Biochemist: The target is a DUF2624 domain-containing protein from Bacillaceae.

Target sequence: MKLLQNVINHKINTISQGELMKYAGQYQVSLTPAQADSIVKSVKGKNIDIFNDAKRSQLVKELARVIGPSKAKEINGLFLKLMK

Starting minibinder: SSEFIKAVQRFLSKDGGIDPQPLIDALDRVANSKDASPEYREIAKFLLEIVKKIQKLEKKGEISKIALLFALIIVYTAFLVVLFEALEEEENN

Predicted complex (target, then binder):
């Protein structure tokens, strides 16, 4: 499980705006290029460990500024339900 | 294998909706493969459990598309990195 956590953390910290927009298009999620850029800037170069509750909570707050608090809380709740 | 990659690509490109069954089938094959290392079998089993939970939530209408997007980015990324390291970096495997 440590390998999986490291891979997930690495991807979150290195995801590009283009990758995020590609996935949003594939899932028909309405996500603007500006929103995608803001999400990427929230994680890039910060070496965030999303398996750490405090670090993840900080990211969720920044995500809430971009897509709204309800959706950000849902994403965090889903992460906890699936990964913990 | 390339069959598993095709299954993941179909899952991601198939719809205006999400059908995780091809991904479930591919992960199940890796999880039960005698040719896969124990580490990769364990990871496939874990991802399979996650995909099944996502499928349940989607069928109940209890998951938004944006939450599903982030969950599947995580699963897809984990699968691709593990597969890429195991297969593309090895010589004839």
């Amino acid at each position: 499980m440590k390998l999986l956590q490291n891979v997930i953390n690495h991807k979150i910290n290195t995801i590009s705006q283009g990758e995020l927009m590609k996935y949003a298009g594939q899932y028909q999620v309405s996500l603007t290029p500006a929103q995608a850029d803001s999400i990427v800037k929230s994680v890039k170069g910060k070496n965030i460990d999303i398996f750490n509750d405090a670090k993840r909570s900080q990211l969720v707050k920044e995500l809430a500024r971009v897509i709204g608090p309800s959706k950000a809380k849902e994403i965090n709740g889903l992460f906890l339900k699936l990964m913990k | 294998s390339s069959e598993f990659i095709k299954a993941v690509q179909r899952f991601l490109s198939k719809d205006g909706g999400i059908d995780p069954q091809p991904l479930i089938d591919a992960l199940d094959r890796v999880a039960n493969s005698k040719d896969a290392s124990p580490e990769y079998r364990e990871i496939a089993k874990f991802l399979l459990e996650i995909v099944k939970k996502i499928q349940k939530l989607e069928k109940k209408g209890e998951i938004s598309k944006i939450a599903l997007l982030f969950a599947l980015i995580i699963v897809y990324t984990a699968f691709l990195v593990v597969l890429f390291e195991a297969l593309e970096e090895e010589e004839n495997n």

Structural biologist: All structures and binding effects here are computed, not measured.

Biochemist: Is the V81D variant a better binder than the starting design?

Structural biologist: No, it is predicted to be poorer. Val81, on binder helix 4, rests against target Val7, and aspartate leaves no reliable pose. A charge beside that nonpolar side chain is probably costly.

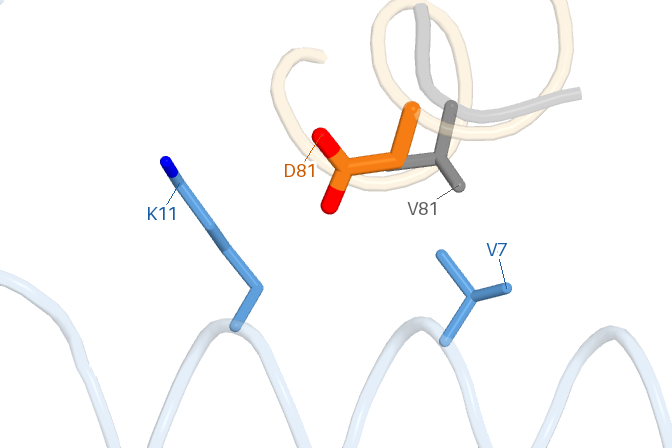
V81D near target Val7 and Lys11, with the old side chain gray, the new orange and target residues blue. The close-ups each come from a single predicted structure, whose polar contacts are dashed; the text follows the consensus of the predictions, so the two can differ.

Biochemist: Does L68D/F70W improve binding?

Structural biologist: No, the prediction is a regression, with no dependable pose. On helix 4, Leu68 grazes target Leu78 and Phe70 meets target Ile75. Either the charge or the larger ring could be responsible.

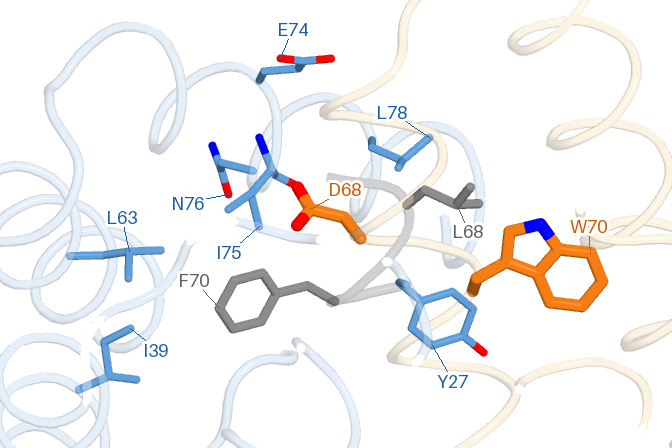
L68D/F70W overlaid on the earlier pose, near target Tyr27, Ile75 and Leu78.

Biochemist: How does K65R/T77A/E85R change affinity?

Structural biologist: It is predicted to raise it, giving a new running best. Arg65 still brushes target Tyr27 and Val29, Ala77 keeps threonine's contact with target Lys11, and Arg85 newly skims target Leu3 and Val7. Binder Ile18 gains a backbone hydrogen bond to target Tyr27, while binder Leu12 and Leu69 lose their packing there. No single substitution can take the credit.

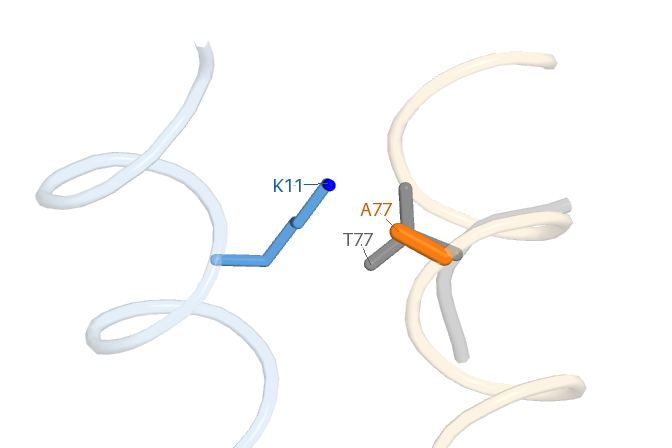
T77A beside target Lys11.

Biochemist: Where does I66T stand relative to the running best?

Structural biologist: Far behind, in the prediction. Ile66, early in helix 4, nestles among target Val29, Ile67 and Lys71. Smaller, polar threonine probably fills that site poorly, and the docking becomes uncertain.

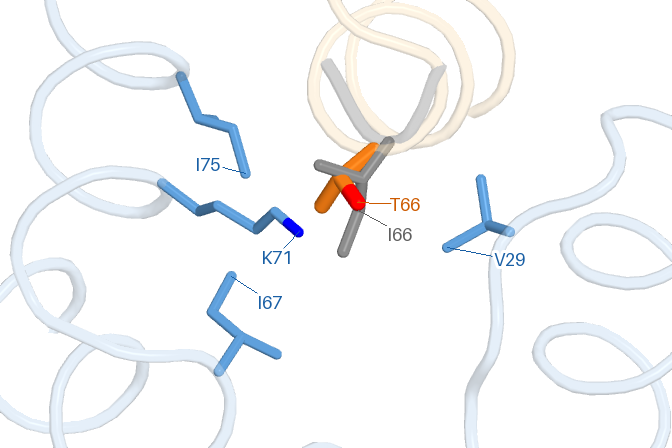
I66T among target Val29, Ile67 and Lys71.

Biochemist: Does E62Q/F70I make a better binder?

Structural biologist: No, a poorer one as modelled, without a settled pose. Binder loop residue Glu62 has no steady contact, whereas Phe70 lies against target Leu63 and Ile75. Losing the ring is the likelier cause, though it isn't isolated.

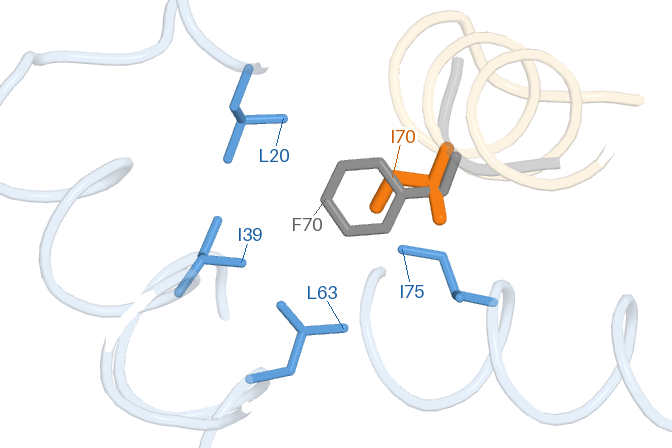
F70I near target Leu63 and Ile75.

Biochemist: Is I66F/V81M an improvement?

Structural biologist: No, a computed regression, with no trustworthy pose. Phenylalanine may crowd the site Ile66 fills between target Val29, Ile67 and Lys71, but methionine could also disturb the contact with target Val7.

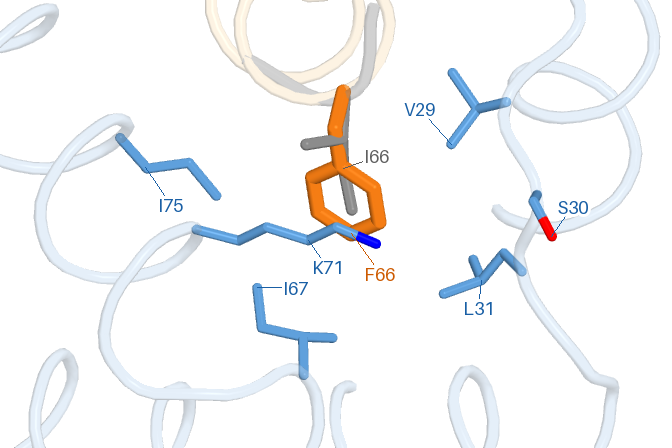
I66F among target Val29, Ile67 and Lys71.

Biochemist: What does V81N do to affinity?

Structural biologist: Predicted affinity is about unchanged, so Val81 stays. Asparagine touches target Val7 as valine does. Since it resembles aspartate in size, the trouble with V81D is probably charge more than polarity.

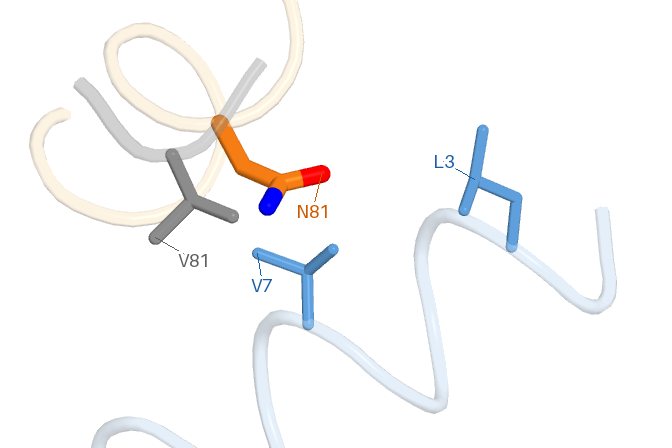
V81N beside target Leu3 and Val7.

Biochemist: Where does G16E/I73F/R85W place?

Structural biologist: Behind the running best, with its predicted placement unclear. Binder Ile73 leans on target Tyr23, while loop Gly16 only grazes target Gln26, and Arg85 target Leu3 and Val7. All three replacements add bulk, so crowding is plausible.

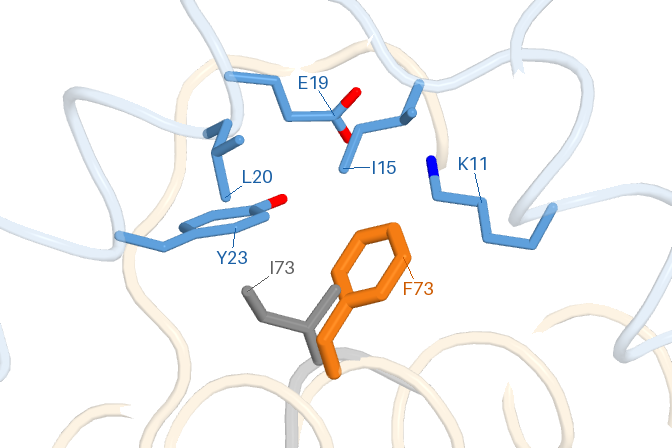
I73F near target Lys11 and Tyr23.

Biochemist: Is the E39Q/L69F version a better binder?

Structural biologist: No, it is expected to be poorer, and lacks a reliable pose. Glu39, on binder helix 3, touches target Leu3, while Leu69 tucks among target Tyr23, Ala24 and Val29. A rigid ring may not fit there, though glutamine could contribute.

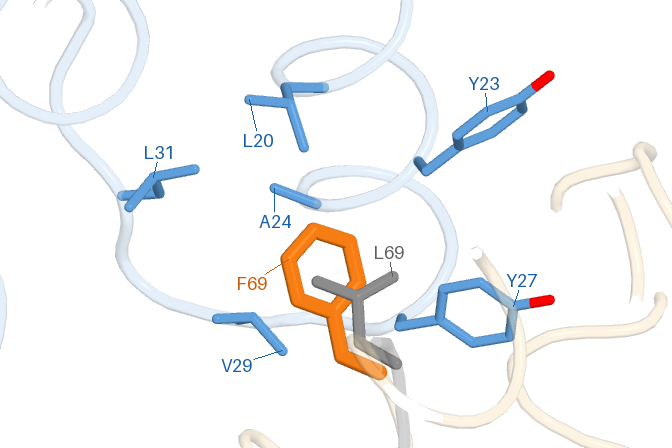
L69F among target Tyr23, Ala24 and Val29.

Biochemist: Does I63M/S64R/R85Q improve binding?

Structural biologist: No, it is a large predicted regression, with no convincing pose. In the binder loop before helix 4, Ile63 contacts target Leu78, and Ser64 hydrogen-bonds to target Glu74 through backbone and side chain. Arginine, despite its complementary charge, may not reproduce that geometry, but the other substitutions could share the blame.

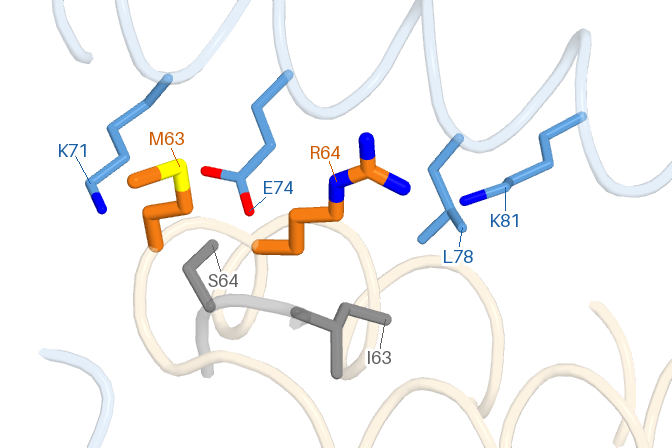
I63M/S64R overlaid on the earlier pose, near target Glu74 and Leu78.

Biochemist: How does L68A change affinity?

Structural biologist: It raises predicted affinity greatly and becomes the running best. Alanine keeps leucine's contact with target Tyr27. Binder Glu58 and Arg65 now press against that tyrosine, and Glu58 hydrogen-bonds to it, while binder Ile18 loses its backbone bond. The smaller side chain seemingly lets the ring settle among these neighbours.

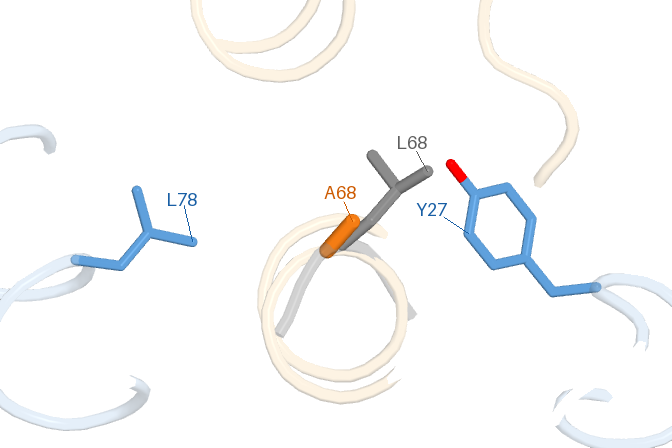
L68A with target Tyr27 and Leu78.

Biochemist: Where does I18K/I43L/R85M stand?

Structural biologist: Far behind, as computed, with no clear pose. Binder loop residue Ile18 covers target Tyr23, Gln26 and Tyr27, Ile43 skims target Leu3 and Leu4, and Arg85 now rests on target Leu3. A charge beside the tyrosines is a reasonable but unproven suspect.

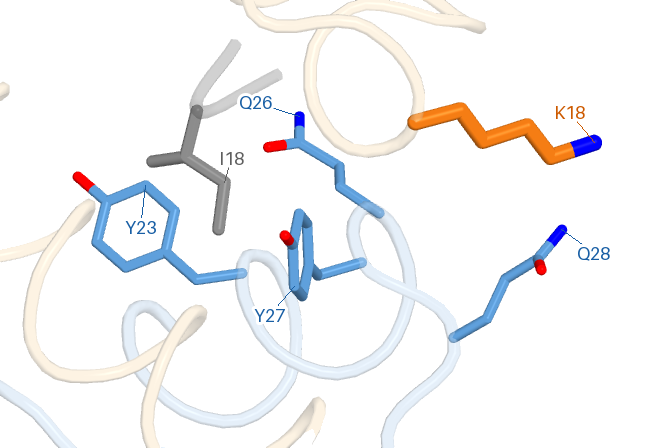
I18K overlaid on the earlier pose, near target Tyr23, Gln26 and Tyr27.

Biochemist: Is R65Y a better binder?

Structural biologist: No, it is predicted to be much poorer, and its docking is uncertain. Binder Arg65 lies along target Tyr27 and hydrogen-bonds to its backbone. A stiff tyrosine probably cannot do both.

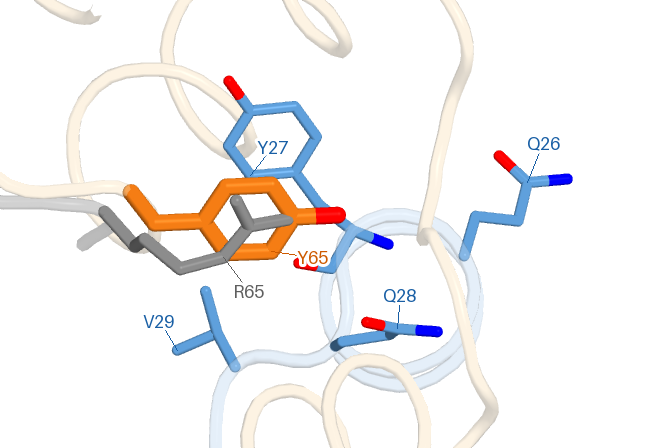
R65Y overlaid on the earlier pose, near target Tyr27 and Gln28.

Biochemist: Does L72Q represent an improvement?

Structural biologist: No, a large modelled regression, leaving no dependable pose. Binder Leu72 gives target Tyr27 a nonpolar surface to rest on, which a polar amide presumably spoils.

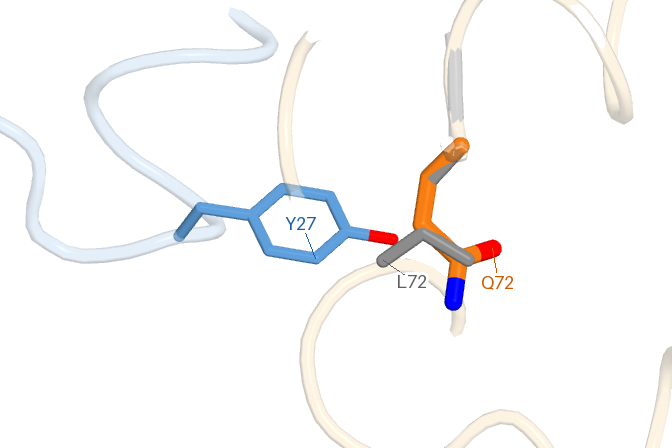
L72Q beside target Tyr27.

Biochemist: How does A68Y affect affinity?

Structural biologist: It lowers predicted affinity sharply. The new ring still touches target Tyr27, but binder Glu58 loses its contacts there and Arg65 its hydrogen bond. Backbone bonds gained by binder Ile18 and Asp19 apparently don't compensate. Like leucine, tyrosine seems too large here.

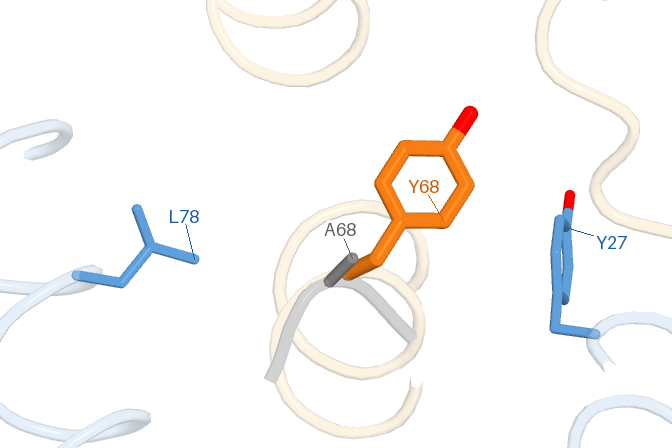
A68Y with target Tyr27 and Leu78.

Biochemist: Where does I50V stand against the running best?

Structural biologist: Level in the prediction, so Ile50 stays. On helix 3, isoleucine reaches target Leu82 and Met83, and valine only Leu82. Binder Phe46 picks up Met83, perhaps offsetting the loss.

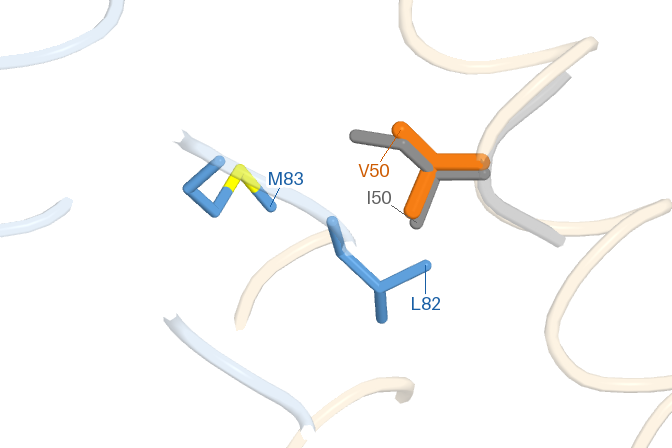
I50V beside target Leu82 and Met83.

Biochemist: Is I74L/A78V a better binder?

Structural biologist: Yes, it is predicted to be, and both substitutions carry forward. Leu74 keeps isoleucine's contacts with target Ile8 and Ile12, while Val78 sits against target Val7 and Ile8, which alanine only grazes. Binder Leu47 loses target Leu4. Fuller nonpolar packing may explain the gain, but neither substitution appears alone.

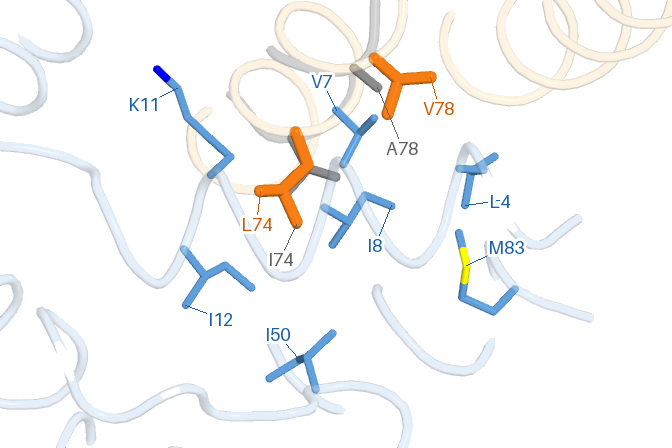
I74L/A78V near target Val7, Ile8 and Ile12.

Biochemist: Does I66T improve binding on this background?

Structural biologist: No, it is again a large predicted regression without a reliable pose. Binder Ile66 still sits among target Val29, Ile67 and Lys71, and the gains elsewhere apparently cannot replace that packing.

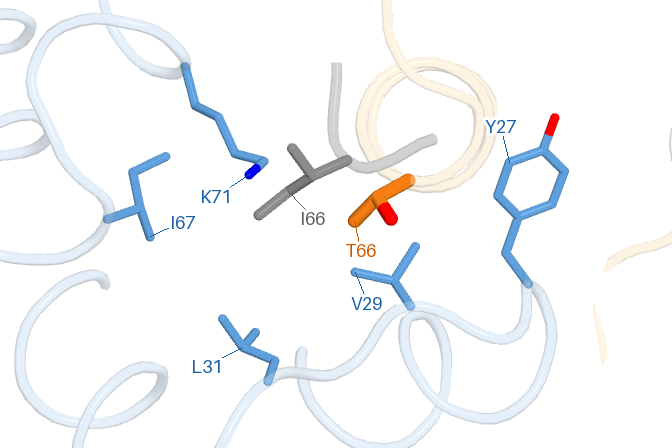
I66T overlaid on the earlier pose, near target Val29, Ile67 and Lys71.

Biochemist: Which design is best overall?

Structural biologist: The one carrying K65R/L68A/I74L/T77A/A78V/E85R, predicted to bind far better than the start, with a confidently modelled interface.

Final sequence: SSEFIKAVQRFLSKDGGIDPQPLIDALDRVANSKDASPEYREIAKFLLEIVKKIQKLEKKGEISRIAALFALILVYAVFLVVLFRALEEEENN

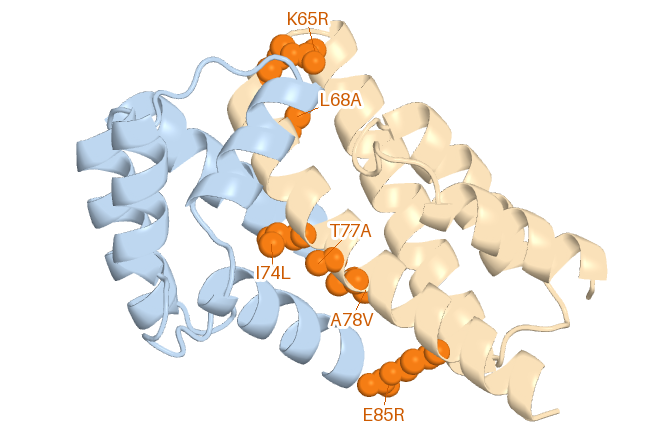
The final complex, target pale blue and binder pale orange, with side chains that differ from the start as orange spheres.

Biochemist: What does this target want from a binder?

Structural biologist: The predictions favor a largely nonpolar face on binder helix 4: Ile66 against target Val29 and Ile67, Leu69 and Ile73 against target Tyr23, Phe70 against target Leu63 and Ile75, and Leu74 and Val78 around target Ile8.

Around target Tyr27, they favor a binder offering small Ala68, nonpolar Ile18 and Leu72, and hydrogen bonds from Glu58 and Arg65. Binder Ser64 bonds to target Glu74, while helix 3 covers target Leu82 and Met83.

The binder tolerates valine at 50 and asparagine at 81. The predictions argue against polar replacements at 66 or 72, bulk at 68, tyrosine at 65 and negative charge at 81. New aromatic rings at 66, 69 or 73, and replacing Phe70, also look unfavorable, though that evidence comes only from combined substitutions.